Biochemist: The target is the bacterial mitomycin resistance protein McrB: MNPDKVQRSKLNTLTDLPNVGKAVAEDLGLLGITQPQDLAGQDAYEMYDRLCSLTATRHDPCMIDIFLSLVDFMQGNEPKPWWHFTEQRKAVLADKHSGFK

The starting binder is an antibody Fv, numbered sequentially along each chain: VH: QVQLVQSGAEVKKPGASVKVSCKASGYTFTIYVMHWVRQAPGQGLEWMGYISPISGKTSYHQNFKDRVTMTRDTSISTAYMELSRLRSDDTAVYYCARDDGADGQTAGFDIWGQGTTVTVSS VL: DIVMSQSPSSLSASVGDRVTITCKSSQSLQSEYTGKNALAWYQQKPGKSPKLLIYWASNRASGVPDRFSGSGSGTDFTLTISSLQPEDFATYYCQQNWNGITFGQGTKLEIK

The two are predicted to dock like this:
């Protein structure tokens, strides 16, 4: 759903979540996430690695940004477009490379 | 008891098709990806592709993409693999295998079918 | 395809021996985000289906004895059996699921 249309009081199905359409809802189902509350306590990066493993495919990194947006929203924050999380993801990657050099 | 039970052995002539079934029991069929793997006599394991049981979405290895079709029937918790235009080098044991990654605590192909021997001979 | 190369192709050993089997991938299998490696090990006995031993390079699957251990990261991985038992004589396969699925060619472990 477009984040601007998301209503926290009307979360019945996965497609009621920000940035979640039919394709993303199917991917969440593969991760055992079938309803919005199943996102509680999830880690977006762990979710991405599991999805890639399950589908034998390296997904576009924007999928991580979508998962970050879902975890963030379920923590009580405002619904945001997934691209607001791209800089956060890139910073995490840069920190890991700096720590390993 | 969690298990995958496959259809029986098949003997085929070159140019024919074979359809192997894999019936799941003891778990929720729709939330685990199903893979197909084959093993020629005396050879290693060769991945063929997967199907998502909930959506029916498939991905096939390049070597099989023109000849393989994977389907499922969720009402009977059964996955199918059909291989067409059979050649003698398609003689193998064909396995279905469940990917255990859905619960997030484990990974890998944790449950395998018993295998289906397909023999292709003229 | 990611190529998975196992070494040795075959090995003779005695009960009680320590055995190591190596697996090398043509690309890194390590997640840049979680550090997990997309590598599994399987055991297969003649006429039987493969059995999962190790996932994420080092995690033992349920019911697998603690004499089996996996190690390594990136491109270089090792399966170790610390004290060989009679039931461990089998063929062993590594498998990547980083991109596509590929198995190593197998390592046959035989009784000496």
């Amino acid at each position: 759903m477009n984040p601007d249309k998301v209503q926290r009081s009307k979360l019945n199905t996965l497609t009621d979540l920000p940035n979640v359409g039919k394709a993303v809802a199917e991917d969440l189902g593969l991760l055992g996430i079938t309803q919005p509350q199943d996102l509680a306590g999830q880690d977006a990066y762990e979710m991405y690695d599991r999805l890639c493993s399950l589908t034998a495919t390296r997904h576009d990194p924007c999928m991580i940004d979508i998962f970050l947006s879902l975890v963030d929203f379920m923590q009580g924050n405002e619904p945001k477009p997934w691209w607001h999380f791209t800089e956060q993801r890139k910073a995490v990657l840069a920190d890991k490379h700096s720590g390993f050099k | 008891q969690v298990q995958l039970v496959q259809s029986g052995a098949e003997v085929k002539k070159p140019g024919a098709s074979v359809k192997v079934s894999c019936k799941a029991s003891g778990y929720t069929f729709t939330i685990y990806v199903m893979h197909w793997v084959r093993q020629a006599p005396g050879q290693g394991l060769e991945w063929m592709g997967y199907i998502s049981p909930i959506s029916g979405k498939t991905s096939y290895h390049q070597n099989f993409k023109d000849r393989v079709t994977m389907t499922r029937d969720t009402s009977i918790s059964t996955a199918y693999m059909e291989l067409s235009r059979l050649r003698s080098d398609d003689t193998a044991v064909y396995y279905c295998a469940r990917d255990d990654g859905a619960d997030g605590q484990t990974a890998g192909f944790d449950i395998w079918g018993q295998g289906t021997t397909v023999t292709v001979s003229s | 395809d990611i190529v998975m190369s196992q070494s040795p192709s075959s090995l003779s050993a005695s009960v009680g021996d320590r055995v190591t089997i190596t697996c090398k991938s043509s690309q890194s299998l390590q997640s840049e985000y979680t550090g997990k490696n997309a590598l599994a090990w399987y055991q297969q006995k003649p006429g039987k289906s493969p059995k999962l031993l190790i996932y994420w390079a080092s995690n033992r699957a349920s019911g697998v004895p603690d004499r089996f251990s996996g190690s390594g990261s990136g491109t270089d991985f090792t399966l170790t059996i610390s004290s060989l038992q009679p039931e461990d004589f089998a063929t062993y396969y590594c498998q990547q699921n980083w991109n596509g699925i590929t198995f190593g060619q197998g390592t046959k472990l035989e009784i000496k």

Where is the site?

Structural biologist: It is mostly helical, covering parts of McrB from Glu26 to Thr34, Gln42 to Ile64 and Arg89 to His97. All the structures and binding effects we discuss are computed, not measured. The starting antibody, our first template, has no reliable pose.

Biochemist: What does light-chain p.Ser31Ala do?

Structural biologist: Computed binding goes down. The substitution removes a hydroxyl from CDR-L1, but neither design is placed confidently enough to identify a lost contact.

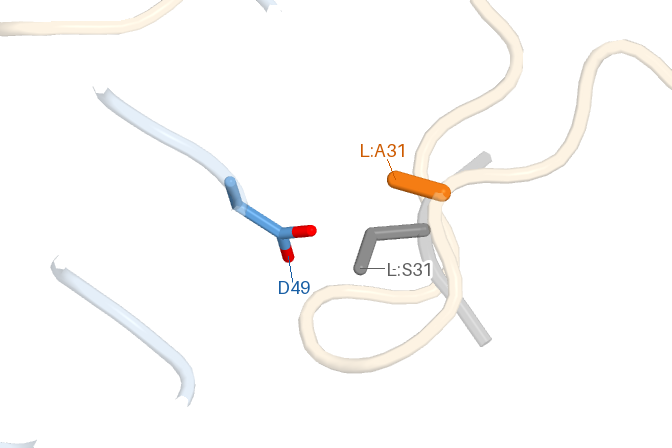
Light-chain p.Ser31Ala beside target Asp49, with the old side chain gray, the new one orange and the target blue. These views use one predicted model apiece and draw its polar contacts as dashes; some don't hold up in repeat predictions, and the text doesn't count them.

Biochemist: And light-chain p.Thr34His, in the same loop?

Structural biologist: It is a poorer predicted binder. A small hydroxyl-bearing side chain becomes a bulkier ring, though with both poses uncertain, the cause stays open.

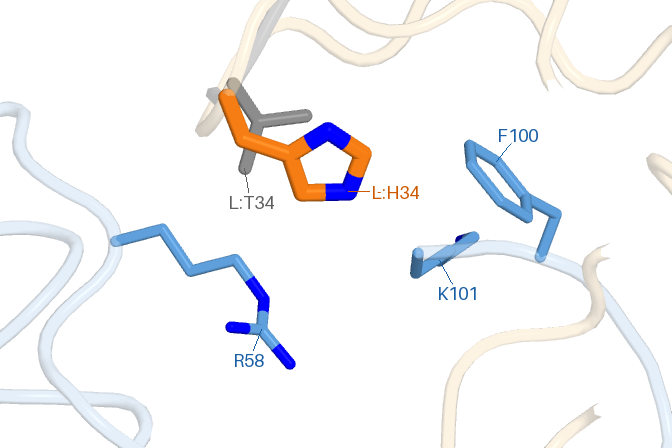
Light-chain p.Thr34His with target Arg58, Phe100 and Lys101, the old binder laid onto the new pose.

Biochemist: What about heavy-chain p.Ile31Trp?

Structural biologist: Predicted affinity is lower, so the template stays. Tryptophan adds a large aromatic surface to CDR-H1, but there is still no dependable pose to interpret.

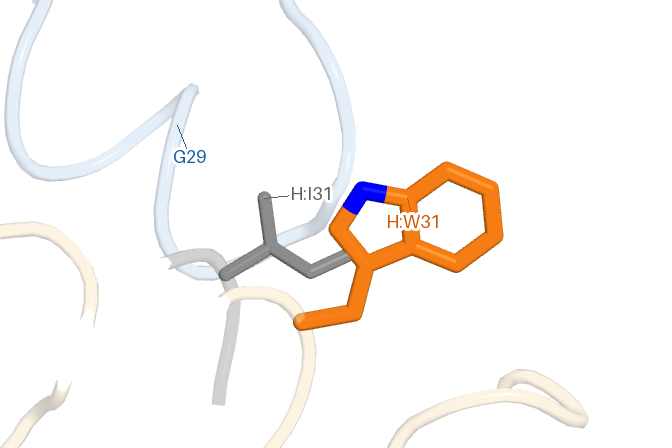
Heavy-chain p.Ile31Trp near target Gly29.

Biochemist: How does light-chain p.Trp98Asn fare?

Structural biologist: It is computed to be unfavorable. CDR-L3 trades an aromatic ring system for a small amide, and the contacts are too uncertain to explain the result.

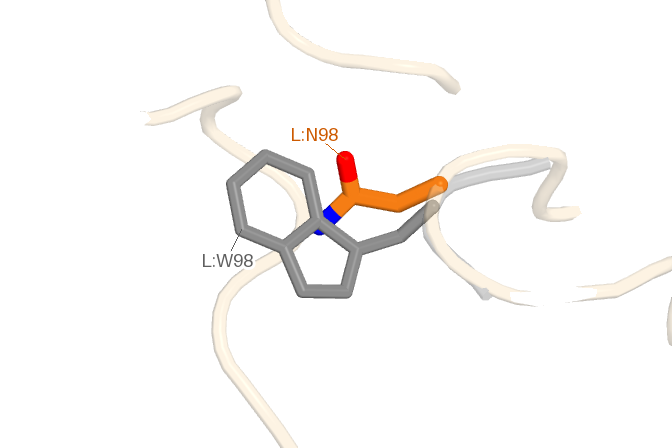
Light-chain p.Trp98Asn, the old binder laid onto the new pose, with no target residue close enough to draw.

Biochemist: And heavy-chain p.Thr106Ala?

Structural biologist: Computed binding goes up, and this design becomes the template. A confident pose appears, with the CDR-H3 alanine resting against target Arg50 and Leu54. The smaller side chain may fit this helix face better than branched threonine does.

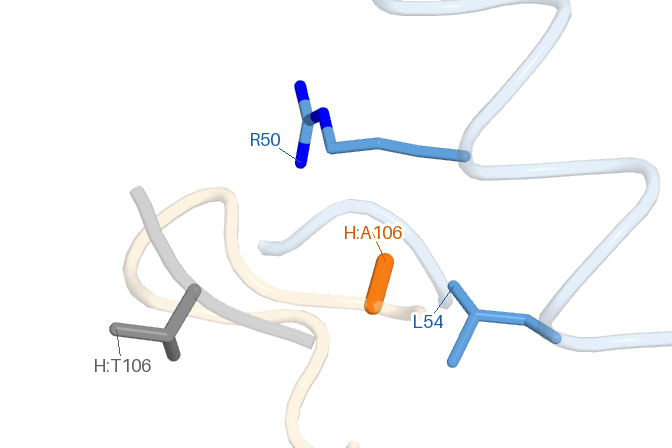
Heavy-chain p.Thr106Ala with target Arg50 and Leu54, the old binder laid onto the new pose.

Biochemist: On that template, what does light-chain p.Asn99Trp do?

Structural biologist: Predicted affinity is about the same, and the template stands. The pose shifts, and this CDR-L3 position leaves target Arg58 for Ala56. Heavy-chain Ile31 reaches target Gly32, while heavy-chain Tyr50 trades packing against target Thr55 for packing against Leu54 and a hydrogen bond to its backbone. Heavy-chain Asp99 and Ala106 lose their packing against that leucine, so gains and losses may cancel.

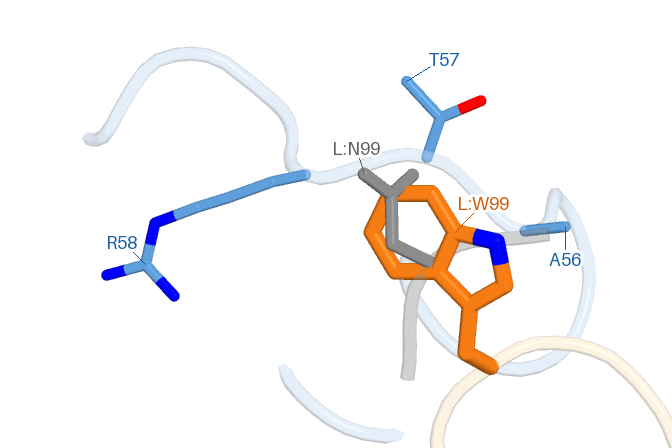
Light-chain p.Asn99Trp with target Ala56, Thr57 and Arg58.

Biochemist: What about light-chain p.Gly35Ala?

Structural biologist: Computed binding hardly moves, and glycine stays. It has no consistent target contact, while alanine only grazes target Phe100. Heavy-chain Trp47 and Ser55 settle against target Ala56 and Glu26, respectively, but light-chain Tyr33 loses its backbone hydrogen bond to target Lys96.

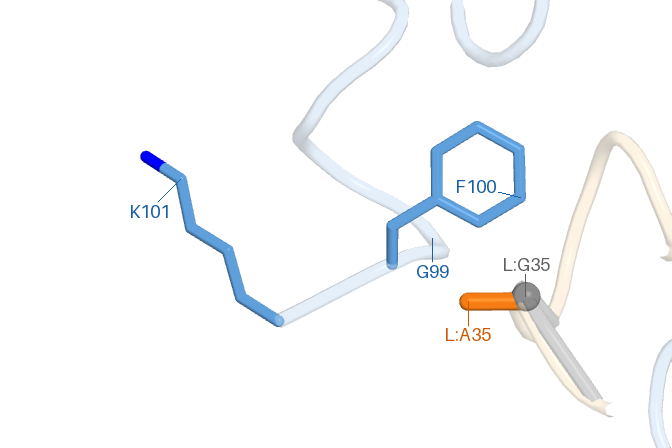
Light-chain p.Gly35Ala with target Gly99, Phe100 and Lys101.

Biochemist: Suppose heavy-chain p.Tyr50Trp and p.Ser55Arg come with light-chain p.Tyr33Glu?

Structural biologist: The modelled interface deteriorates sharply, leaving no reliable pose. In the template, heavy-chain Tyr50 lies against target Thr55 and hydrogen-bonds to its backbone, and heavy-chain Ser55 brushes target Glu26. Light-chain Tyr33 nestles among target Tyr45, Ile64, Arg89 and Leu93. Glutamate probably suits that largely hydrophobic patch poorly, but the substitutions cannot be separated.

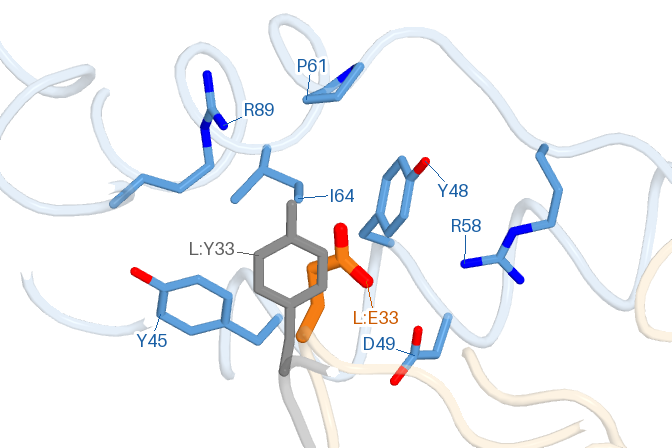
Light-chain p.Tyr33Glu laid onto the template's pose, with target residues including Tyr45, Ile64 and Arg89.

Biochemist: And heavy-chain p.Tyr50Arg with light-chain p.Tyr33Thr and p.Asn97Pro?

Structural biologist: Predicted affinity is far lower, and the pose is uncertain. The same aromatic rings disappear, and proline replaces an asparagine that lies against target Ser53. Lost packing or a constrained CDR-L3 backbone could each contribute.

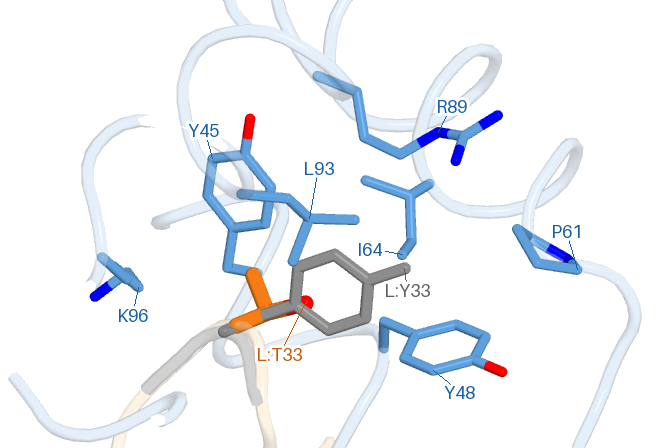
Light-chain p.Tyr33Thr laid onto the template's pose, with target residues including Tyr45, Ile64, Arg89 and Leu93.

Biochemist: What does light-chain p.Glu32Phe do alone?

Structural biologist: It gives a much poorer predicted binder that cannot be placed confidently. The CDR-L1 glutamate lies against target Leu93. Phenylalanine might seem a natural partner for leucine, so that contact doesn't explain the loss.

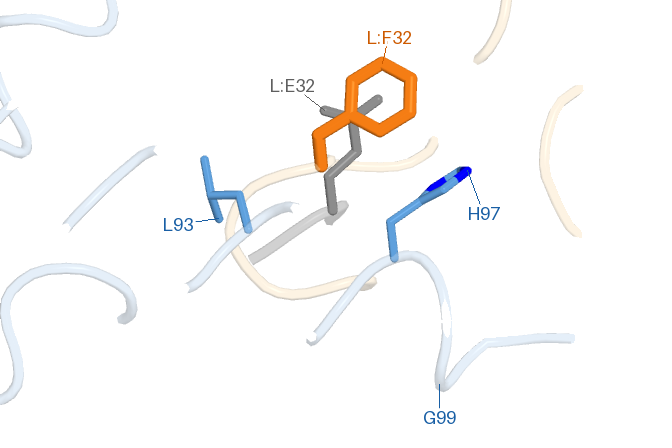
Light-chain p.Glu32Phe with target Leu93, His97 and Gly99.

Biochemist: How about light-chain p.Asn97Ser?

Structural biologist: The modelled interface improves greatly, making this the template. Asparagine only rests against target Ser53, whereas serine keeps that contact and adds a hydrogen bond. The backbone of heavy-chain Ala107 also bonds to target Ser53, and heavy-chain framework Trp47 meets target Ala56. The shorter side chain may let both chains settle around this end of the helix.

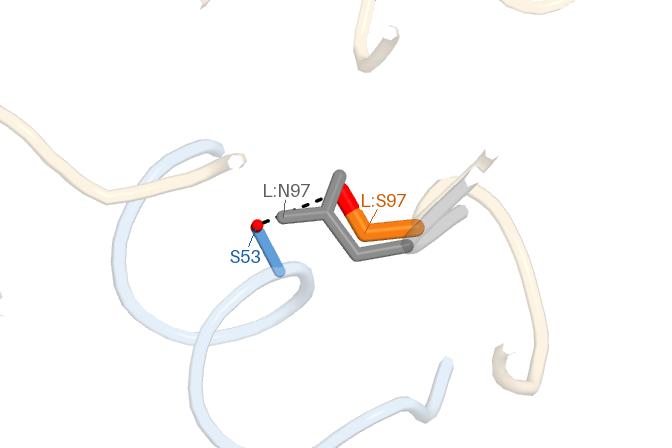
Light-chain p.Asn97Ser beside target Ser53.

Biochemist: And light-chain p.Thr34Leu?

Structural biologist: Computed binding goes down steeply, with no trustworthy pose. Threonine sits against target Tyr45 and Glu46 and hydrogen-bonds to Asp49. Leucine is larger and lacks the hydroxyl. Together with the earlier histidine result, that suggests a need for a small hydrogen-bond donor.

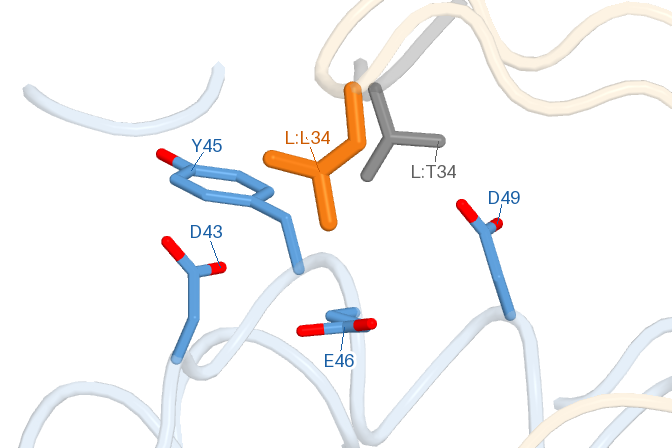
Light-chain p.Thr34Leu laid onto the template's pose, with target Asp43, Tyr45, Glu46 and Asp49.

Biochemist: What about heavy-chain p.Val33Ile with light-chain p.Asn99Asp and p.Gly100Trp?

Structural biologist: That combination is computed to be strongly unfavorable, and its pose is unresolved. In the template, heavy-chain Val33 contacts target Leu30 and Leu54, light-chain Asn99 meets target Arg58, and light-chain Gly100 shares a backbone-to-backbone hydrogen bond with target Ala56. Tryptophan could crowd that close approach, though its effect isn't isolated.

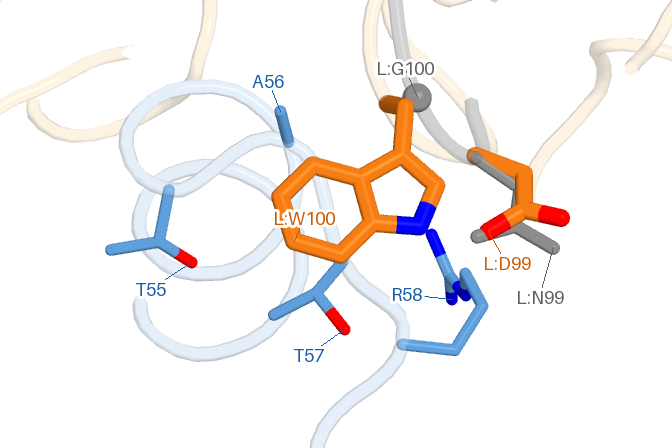
Light-chain p.Asn99Asp and p.Gly100Trp laid onto the template's pose, with target Thr55, Ala56, Thr57 and Arg58.

Biochemist: And heavy-chain p.Val33Glu and p.Gly101Met with light-chain p.Gly100Met?

Structural biologist: Predicted affinity is much lower, again without a dependable pose. A charge replaces the valine facing the target's leucines, and two glycines gain bulk, including heavy-chain Gly101, whose backbone hydrogen-bonds to target Arg50. Buried charge and crowding are both plausible causes.

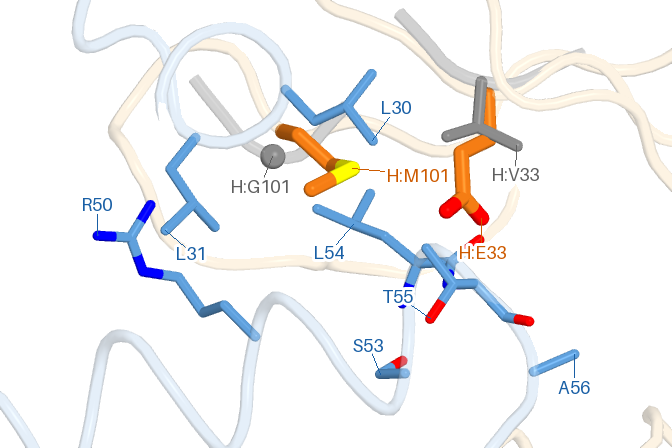
Heavy-chain p.Gly101Met and p.Val33Glu laid onto the template's pose, with target residues including Leu30, Arg50 and Leu54.

Biochemist: What does heavy-chain p.Asp99Ala do?

Structural biologist: It is a better predicted binder and becomes the template. The CDR-H3 aspartate presses against target Leu54, which alanine only skims, and the backbone of heavy-chain Ala106 gains a hydrogen bond to target Ser53. Removing a charge from beside a leucine may outweigh the lost packing.

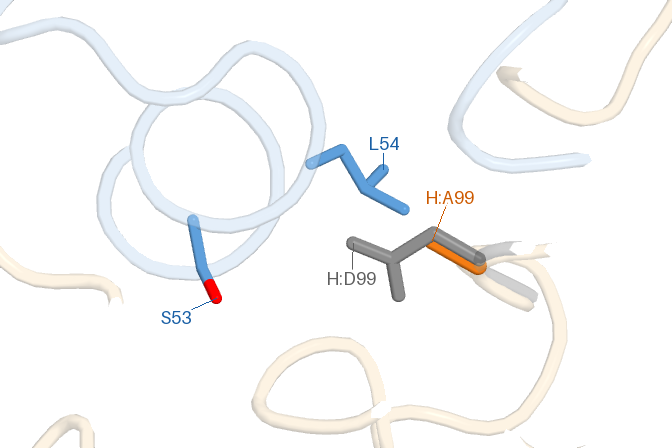
Heavy-chain p.Asp99Ala with target Ser53 and Leu54.

Biochemist: How do heavy-chain p.Ser52Lys, p.Ala99Met and p.Ala102Lys fare together?

Structural biologist: Predicted affinity is higher, and all three enter the template. Where serine only grazes target Leu30, heavy-chain Lys52 lies along target Glu26 and Leu30 and forms a salt bridge with Asp27. Its CDR-H2 neighbors Ile54 and Ser55 gain hydrogen bonds to target Glu26. Heavy-chain Met99 packs against target Ser53 and Leu54 without bringing back a charge, while heavy-chain Lys102 remains peripheral, like the alanine before it.

In exchange, heavy-chain Val33 loses its contact with target Leu54, and heavy-chain Ala106 its bond to target Ser53. Charge pairing and nonpolar packing may both help, but no single substitution can take the credit.

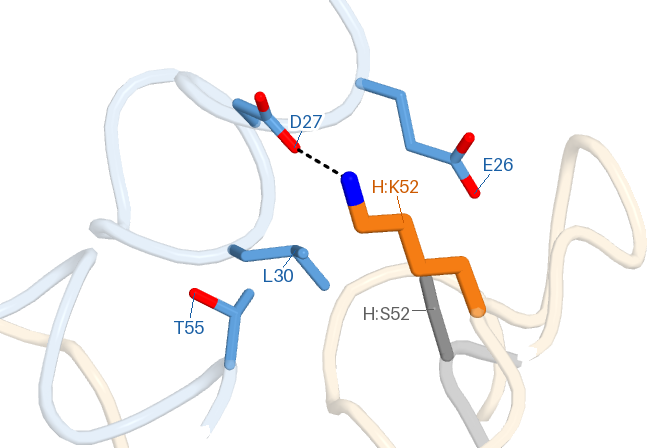
Heavy-chain p.Ser52Lys with target Glu26, Asp27, Leu30 and Thr55.

Biochemist: What about heavy-chain p.Ile31Leu with light-chain p.Tyr33Phe and p.Asn99Arg?

Structural biologist: Computed binding is essentially unchanged, so the template stays. Leucine keeps the contact with target Gly29 and adds target Thr34, and arginine lies against target Arg58 as asparagine does. Phenylalanine loses target Arg89 but retains Tyr45, Ile64, Leu93 and the backbone bond to Lys96.

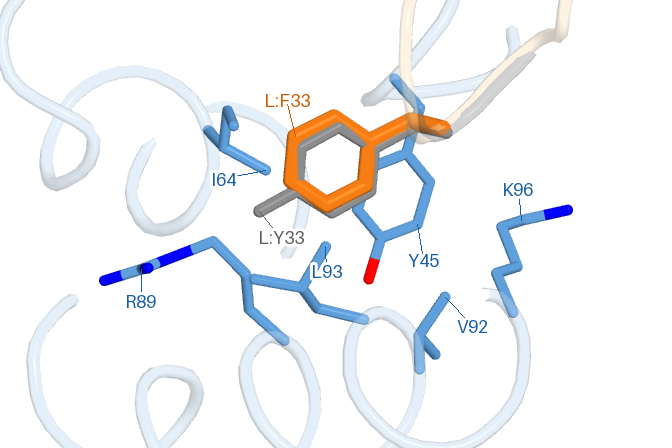
Light-chain p.Tyr33Phe with target Tyr45, Ile64, Arg89, Val92, Leu93 and Lys96.

Biochemist: And light-chain p.Tyr33Phe with heavy-chain p.Ile31Gly and p.Asp103Lys?

Structural biologist: Predicted affinity is about level, and the template holds. Glycine only brushes target Gly29 and Leu30. Lysine replaces an aspartate close to the like-charged target Glu46 and hydrogen-bonds to the backbone of target Gly41, while the backbone of light-chain Trp98 gains a bond to target Arg58. These gains may offset the reduced packing. Phenylalanine keeps tyrosine's contacts, suggesting that the ring matters more than the hydroxyl.

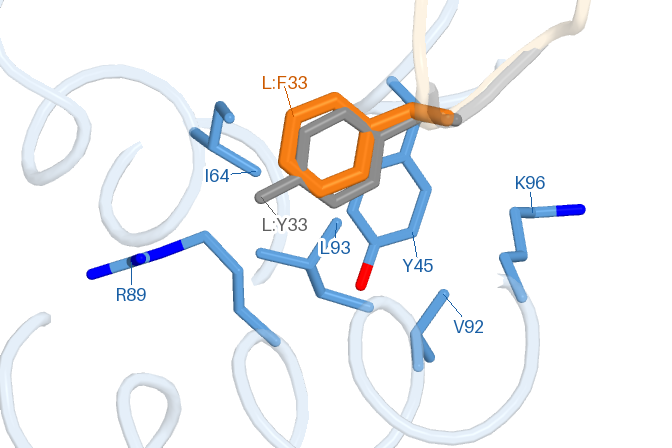
Light-chain p.Tyr33Phe among target Tyr45, Ile64, Arg89, Val92, Leu93 and Lys96.

Biochemist: Which design is best overall?

Structural biologist: The one carrying heavy-chain p.Ser52Lys, p.Asp99Met, p.Ala102Lys and p.Thr106Ala with light-chain p.Asn97Ser. It has a confident interface and is a far better predicted binder than the start: VH: QVQLVQSGAEVKKPGASVKVSCKASGYTFTIYVMHWVRQAPGQGLEWMGYIKPISGKTSYHQNFKDRVTMTRDTSISTAYMELSRLRSDDTAVYYCARMDGKDGQAAGFDIWGQGTTVTVSS VL: DIVMSQSPSSLSASVGDRVTITCKSSQSLQSEYTGKNALAWYQQKPGKSPKLLIYWASNRASGVPDRFSGSGSGTDFTLTISSLQPEDFATYYCQQSWNGITFGQGTKLEIK

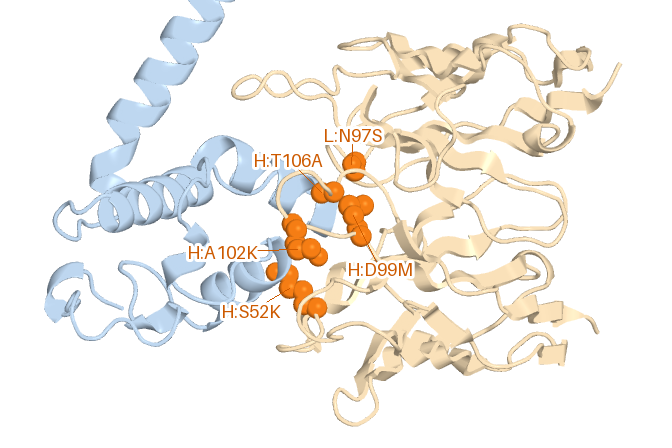
The final complex, with McrB pale blue, the antibody pale orange and side chains that differ from the start as orange spheres.

Biochemist: So what does McrB want from a binder?

Structural biologist: The predictions favor a close fit around target Arg50, Ser53 and Leu54: a small hydroxyl-bearing residue at light-chain 97, a small side chain at heavy-chain 106 and a nonpolar one at heavy-chain 99. In CDR-L1, they favor glutamate at 32, an aromatic ring at 33 facing target Tyr45, Ile64 and Leu93, and threonine at 34 bonding to target Asp49. Lysine at heavy-chain 52 complements target Asp27, though the evidence for it, as for the aromatic ring, comes from combined substitutions.

They disfavor bulk at light-chain 34 and phenylalanine at light-chain 32. Less certainly, they argue against a charge at heavy-chain 33, replacing heavy-chain Tyr50, or enlarging light-chain Gly100 and heavy-chain Gly101, whose backbones meet the target directly.